The target is a phage tail assembly chaperone-like domain-containing protein from Pseudomonas.

Target sequence, possibly one domain of the protein: MSVEMKYYKRPDGIGLPFAFHADGSQDAFILPGLVLMTDAEVQEHIERVTAPQALPADSERQWRDAELAALIWLRDRHRDQLEIGVATTLTAEQFSELLVFMQALRDWPQSEAFPDSAQRPVAPPWIADQSQ

Starting minibinder: SYLLELLKRRAKRMAREEFGFDAELEFDPERQLINVRLTDLEDPDGDPASGSFLAAKGTLDMVEAEEALIDIYEHANSERRKAAARAAQ

Predicted starting complex, target first:
Amino acid sequence: MSVEMKYYKRPDGIGLPFAFHADGSQDAFILPGLVLMTDAEVQEHIERVTAPQALPADSERQWRDAELAALIWLRDRHRDQLEIGVATTLTAEQFSELLVFMQALRDWPQSEAFPDSAQRPVAPPWIADQSQ
Amino acid sequence: SYLLELLKRRAKRMAREEFGFDAELEFDPERQLINVRLTDLEDPDGDPASGSFLAAKGTLDMVEAEEALIDIYEHANSERRKAAARAAQ
């Protein structure tokens, strides 16, 4: 029923594998320099991406760390803009909301609701509109 | 699926603003793939480009997913630039 897939990885093996139809119909889209994966390599990656969640507390700490890491550039940009005296991309209110959210993320493991993922700190809506 | 919806929004914005593509992302749960379809905003009737990468809905790593998207976008853009250069000769 399903179309058979072939999988390619970056030469260094870092990052997510790419997938294409085994019949070659998608070969024009294969990025130059990718390496065809063996069946064992494919199975290892599938197991990684489908693995059951770690213990809730470990999973919530990983989520928190990733969220903080994704926000640092916004904080740094605003502070740099202030330092050199140019107009800031974020408003002062947006920057305050960013800092409050980042602090809520740092405090998440100490929250009474931790590690319930349904009770995570909620990002300001405008953050999703930002791109590096 | 909060992360998947966030990824879709960021993916569409990056494609449009940095590359001039309209990106449509679809999650294939049977294969655990994110399928990406790219339409050139300056040539919407042209053949779309595509790419796919392994990603599970419940364990989506935003950094790895965005890096895969950038690779797909850069390749599609490189091919578009080559085609434009050939047409100009």

All structures and outcomes here are computed predictions, not laboratory measurements.

As far as binding the target goes, Leu3→Gly with Arg13→Asn and Ala56→Gly is predicted to be strongly detrimental. The variant has no reliable placement. Of the original residues, only Ala56 makes a steady contact, with target Val49. Glycine removes that methyl group, and at position 3 it may also loosen the binder's first helix.

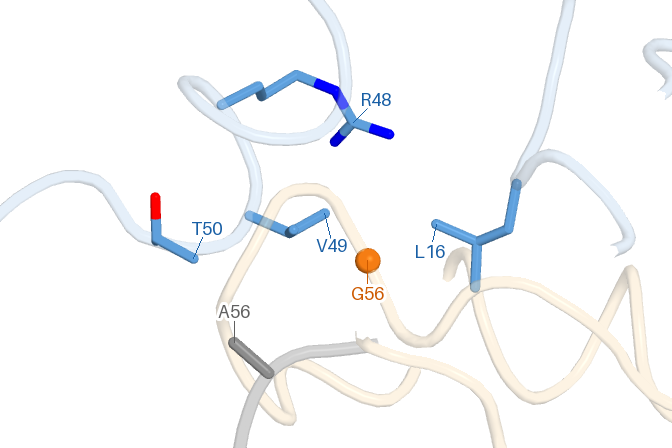
Ala56→Gly near target Val49 and Thr50, with the old side chain gray, the new residue orange and target residues blue. In every panel, a dashed line is a polar contact in that particular model; a bond that most other predictions lack is treated as absent in the text.

Note on Leu33→Tyr with Glu64→Ser: predicted binding drops sharply. In the baseline, still the starting design, strand residue Leu33 rests on target Ala19 and helix residue Glu64 on target Leu16. No dependable complex emerges, perhaps because tyrosine crowds the first site or serine falls short of the second.

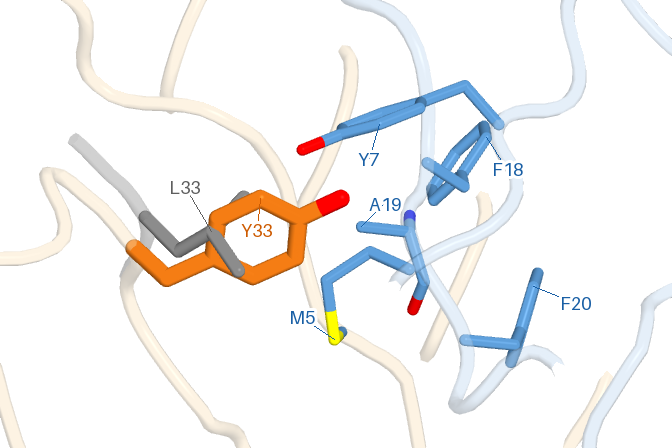
Leu33→Tyr beside target Met5, Tyr7 and Ala19.

Looking at Ser50→Ala with Phe53→Lys, the predicted binding verdict is very unfavorable. In the baseline's third strand, Ser50 meets target Phe29, while Phe53 covers target Leu16 and Phe18. A charged lysine probably suits that greasy pair poorly, and the binder's position becomes uncertain.

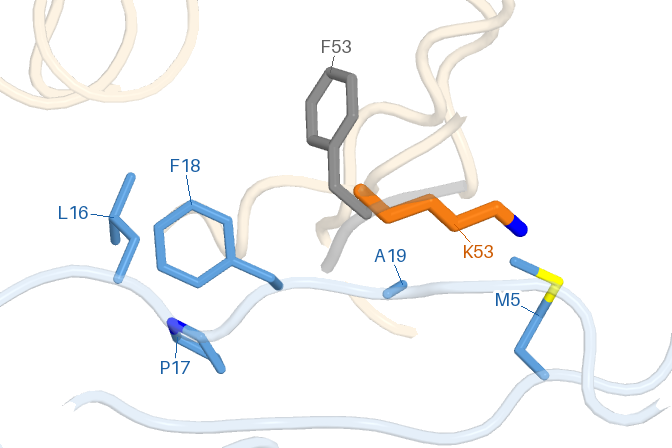
Phe53→Lys near target Leu16 and Phe18.

For Leu6→Glu, Ala65→Leu and Ala68→Val, the modelled binding outlook is strongly negative. Binder Leu6 has no steady contact, but in the second helix Ala65 grazes target Leu16 and Ala68 sits against target Phe18. Larger side chains may not fit here, which could explain why no clear binding mode remains.

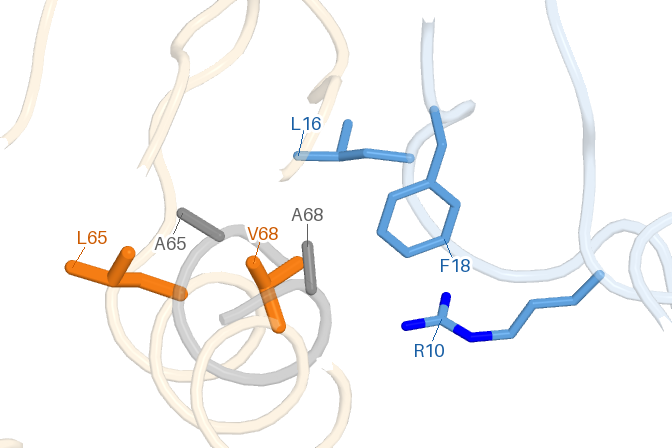
Ala68→Val and Ala65→Leu near target Arg10, Leu16 and Phe18.

Swap in Gln32→Pro and Asp61→Pro and the design is predicted to bind more strongly. Binder position 32 trades target Thr50 for Ile46, and Pro61 reaches target Leu16, where aspartate had no steady contact. The prolines offer nonpolar surface and may stiffen their loops. Both enter the baseline.

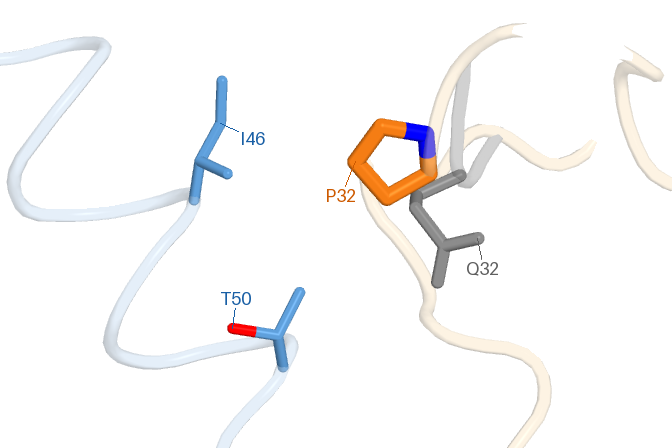
Gln32→Pro beside target Ile46 and Thr50.

For binding the target, Leu33→Phe with Leu54→Phe and Glu64→Tyr is computed to be highly detrimental. Baseline Leu54 nestles among target Tyr7, Pro17, His45, Ile46 and Val49, with a backbone hydrogen bond to Pro17. Binder Leu33 touches target Met5 and Ala19, and Glu64 touches target Leu16. Aromatic rings may overfill these sites, and the variant cannot be placed reliably.

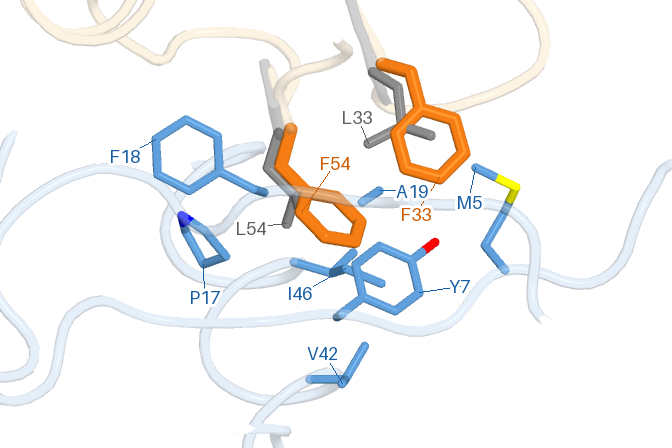
Leu54→Phe and Leu33→Phe among target Met5, Tyr7, Pro17 and Ala19.

Note on Asp45→Gly with Gly51→Ala: predicted binding goes up. Loop position 45 has no steady contact either way, while Ala51 gains one with target Phe20. Neighboring Ser50 leaves target Phe29 and hydrogen-bonds to target Gln26. The added methyl plausibly fills a gap, though its effect is not isolated. Both substitutions are carried forward.

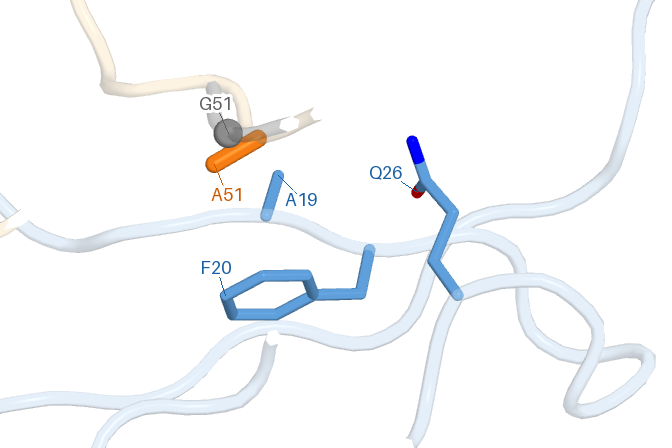
Gly51→Ala near target Ala19, Phe20 and Gln26.

Looking at Tyr2→Phe, Arg31→Phe and Leu33→Phe, the computed verdict on binding is very unfavorable. In the baseline, Tyr2 touches target Ala69, Arg31 hydrogen-bonds to the backbone of target Val3, and both Arg31 and Leu33 lean on target Met5. A phenylalanine side chain cannot donate a hydrogen bond, one possible reason that no convincing complex forms.

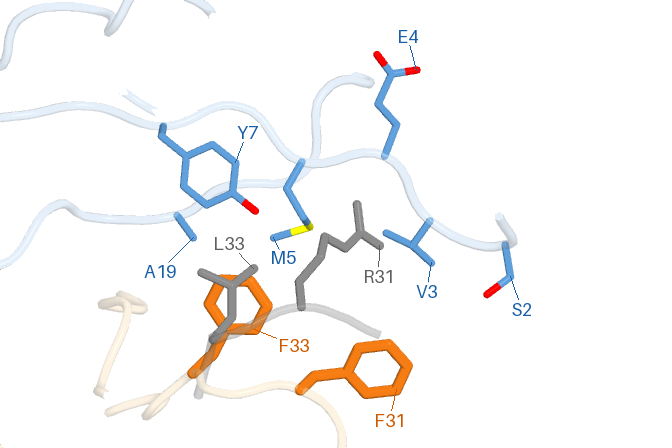
Leu33→Phe and Arg31→Phe near target Val3, Met5 and Ala19.

For Leu54→Asn with His75→Ile, the predicted binding outlook is strongly negative. Asparagine brings a polar amide to Leu54's largely hydrophobic site. Binder His75 lies against target Phe29, Leu31 and Pro32 and hydrogen-bonds to the target's Ala28 backbone, which an isoleucine side chain cannot do. Either change could explain the uncertain placement.

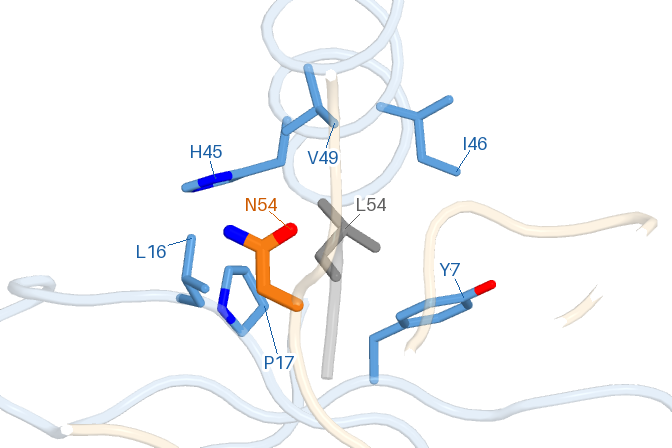
Leu54→Asn among target Tyr7, Pro17, His45 and Val49.

Swap in Ala11→Gly, Ala49→Gly and Glu79→Arg and the modelled binding ends up stronger. Binder position 11 still has no steady contact, and Gly49 only brushes target Phe29, where alanine sat snugly. Unlike the glutamate, Arg79 lies against that ring and hydrogen-bonds to the backbone of target Ala28, so its long, hydrogen-donating side chain seems to suit this edge. Binder Asp47 also reaches target Phe29, and His75 bonds to the backbone of target Ile30. All three substitutions join the baseline.

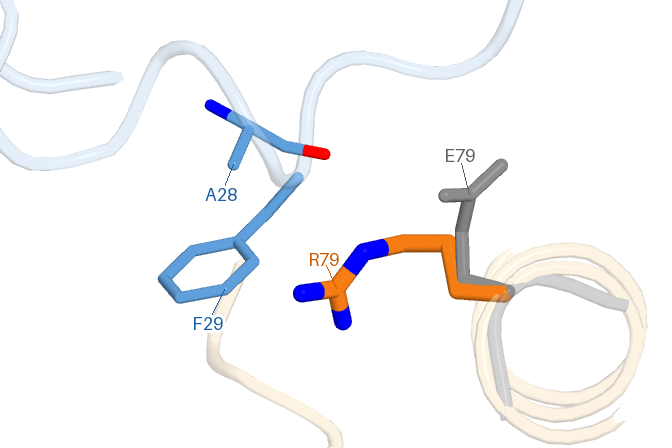
Glu79→Arg beside target Ala28 and Phe29.

As far as binding goes, Tyr2→Met with Ser50→Tyr and Leu54→Ile is predicted to be detrimental. Met2 loses tyrosine's contacts with target Glu67 and Ile127. Tyr50 touches target Gln26 and Phe29 but gives up serine's hydrogen bond, and binder Leu33 leaves target Met5. Ile54 keeps leucine's contacts and adds target His45, so the cost may lie with the other substitutions.

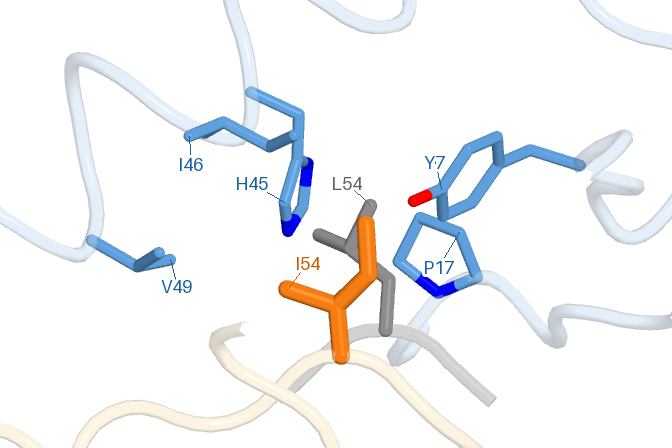
Leu54→Ile among target Tyr7, Pro17, His45 and Val49.

Note on Arg13→His, Arg31→Phe and Pro48→Val: expected binding falls steeply. His13 picks up target Ser131, and Val48, like proline, only skims target Phe29. Phe31 meets target Met1 but loses arginine's hold on target Val3 and Met5. Binder Glu30 loses its bond to target Ser2, and Leu33 leaves target Met5 and Ala19. These losses seem to outweigh the packing gained elsewhere.

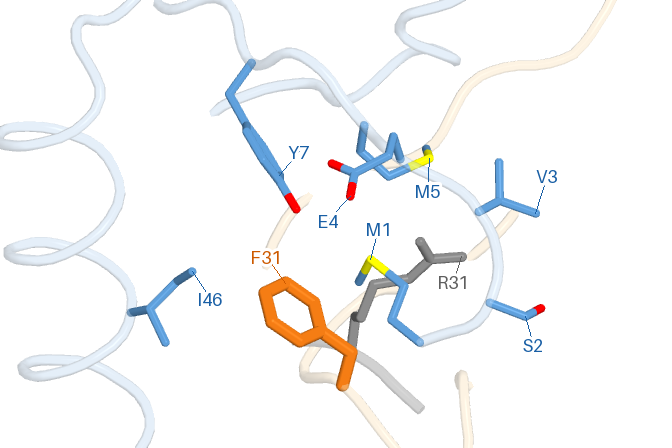
Arg31→Phe near target Met1, Val3 and Met5.

Looking at Glu67→Phe with Arg79→Ala, the modelled binding verdict is very unfavorable. Binder Glu67 hardly reaches target Arg10, so a ring there may have little to cover. Alanine cannot replace Arg79's reach to target Ala28 and Phe29, and no trustworthy arrangement emerges.

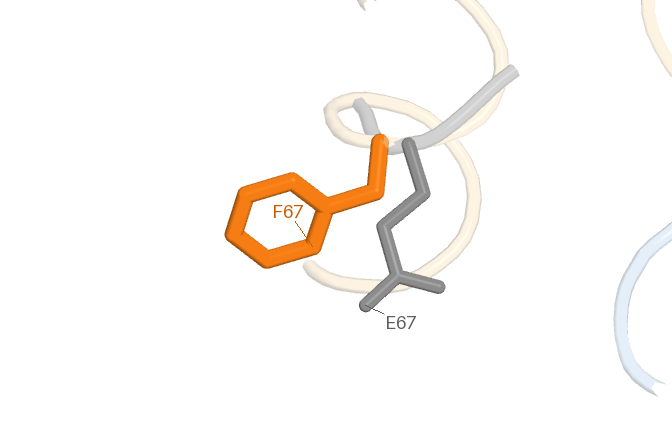
Glu67→Phe on the binder, with no target residue near enough to draw.

For Ser52→Gly with Pro61→Asp, the computed binding outlook is strongly negative. Gly52 keeps the backbone hydrogen bond with target Ala19 but loses serine's packing there, and may make the strand floppier. Restoring Asp61 removes the contact with target Leu16. The binder shifts, gaining some contacts while Leu33 leaves target Ala19 and Phe53 leaves target Phe18.

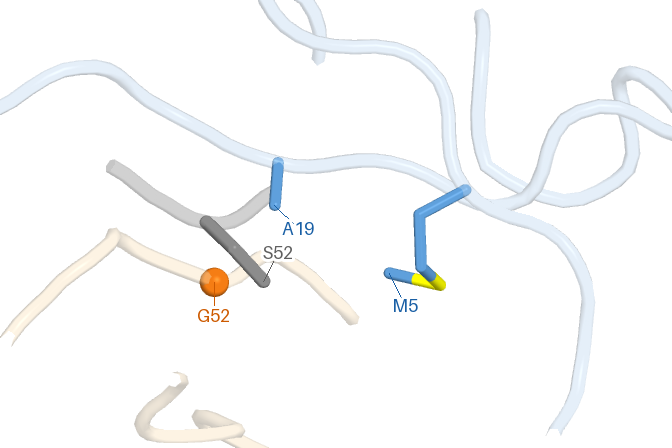
Ser52→Gly beside target Met5 and Ala19.

Swap in Tyr2→Glu and Arg79→Tyr and the design is expected to bind more weakly. Glu2 loses target Glu67 and Ile127, possibly for lack of a ring, as with methionine. Tyr79 touches target Ala28 and Phe29 without arginine's hydrogen bond. In the shifted complex, binder His75 bonds to the target's Ala28 backbone instead, and Asp47 leaves target Phe29.

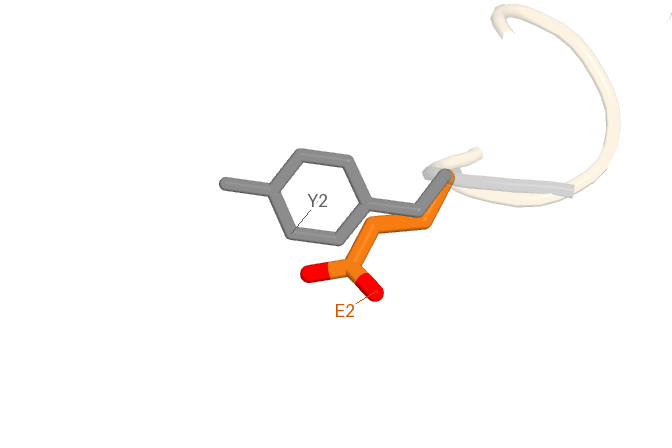
Tyr2→Glu on the binder, with no target residue near enough to draw.

For binding the target, Ser50→Asn with Ala68→Gly is predicted to be highly detrimental. Asn50 preserves the hydrogen bond to target Gln26, but Gly68 only grazes target Arg10 and Phe18. The binder moves, with Leu33, Leu54 and Glu64 losing target Ala19, Val49 and Leu16, respectively. Alanine's methyl probably supports both the helix and its seat on target Phe18.

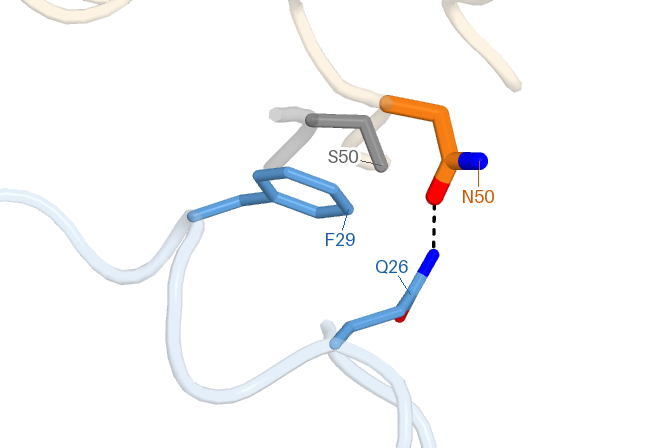
Ser50→Asn beside target Gln26 and Phe29.

Note on Arg13→Tyr, Arg31→Phe and Glu64→Phe: computed binding goes far down. Baseline Arg13 has no steady partner, whereas Arg31 holds target Val3 and Met5, and Glu64 touches target Leu16. The variant has no well-defined placement, which again fits a need for Arg31 without proving it.

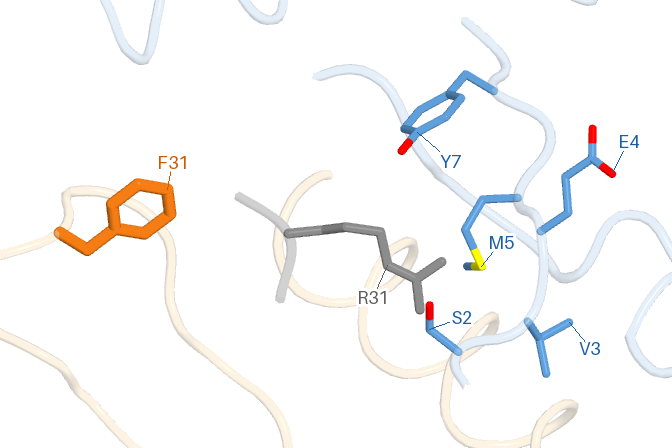
Arg31→Phe near target Ser2, Val3 and Met5.

Looking at Arg13→Lys with Leu54→Arg, the predicted binding verdict is very unfavorable. The first substitution is conservative and removes no steady contact. The second puts a long, charged side chain where leucine meets target Tyr7, Pro17 and Val49, the likelier reason that no reliable complex appears.

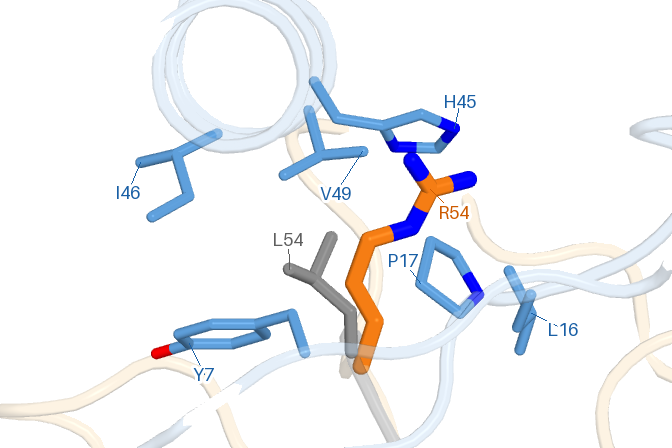
Leu54→Arg among target Tyr7, Pro17 and Val49.

For Tyr2→Phe with Ser50→Tyr, the modelled binding outlook is strongly negative. Phe2 retains target Glu67 and Ile127, while Tyr50 touches target Gln26 without hydrogen-bonding to it. Binder Arg79 gains packing against target Ala28, but Glu30 loses target Ser2, and Arg31 and Leu33 lose target Met5. The local changes do not readily explain so large a drop.

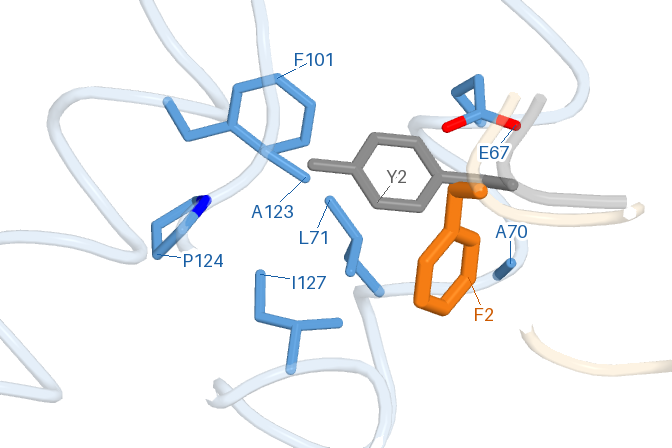
Tyr2→Phe near target Glu67 and Ile127.

The best design carries Gln32→Pro, Asp61→Pro, Asp45→Gly, Gly51→Ala, Ala11→Gly, Ala49→Gly and Glu79→Arg. It is predicted to bind far better than the start, with a confidently modelled interface.

Final sequence: SYLLELLKRRGKRMAREEFGFDAELEFDPERPLINVRLTDLEDPGGDPGSASFLAAKGTLPMVEAEEALIDIYEHANSRRRKAAARAAQ

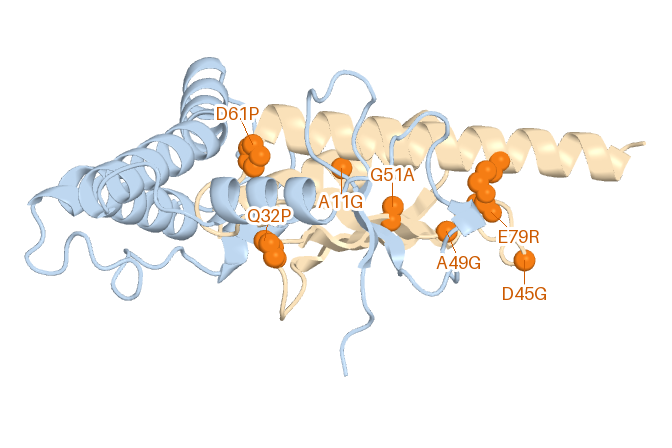
The final complex, with the target pale blue, the binder pale orange and side chains that differ from the start as orange spheres.

The predictions favor a binder strand that pairs with the target's backbone, Ser52 with target Ala19 and Leu54 with target Pro17. Along it, they favor a small hydrogen-bonding residue at 50 for target Gln26, alanine at 51 for target Phe20, an aromatic ring at 53 over target Leu16 and Phe18, and a medium aliphatic side chain at 54.

Beside the strand, they favor binder Arg31 and Leu33 against the target's N-terminal segment, loop prolines at 32 and 61, and Tyr2 near target Ile127. On the second helix, Ala68 and Ile72 cover target Phe18, Asp71 forms a salt bridge with target Arg10, and His75 and Arg79 combine packing with hydrogen bonds to the backbone around target Phe29.

The predictions disfavor charge at binder positions 53 or 54, a polar amide at 54, aromatic bulk at 31, 33, 50, 54 or 64, glycine at 52, and resizing Ala68. Every variant combines substitutions, so these preferences for single positions remain inferences.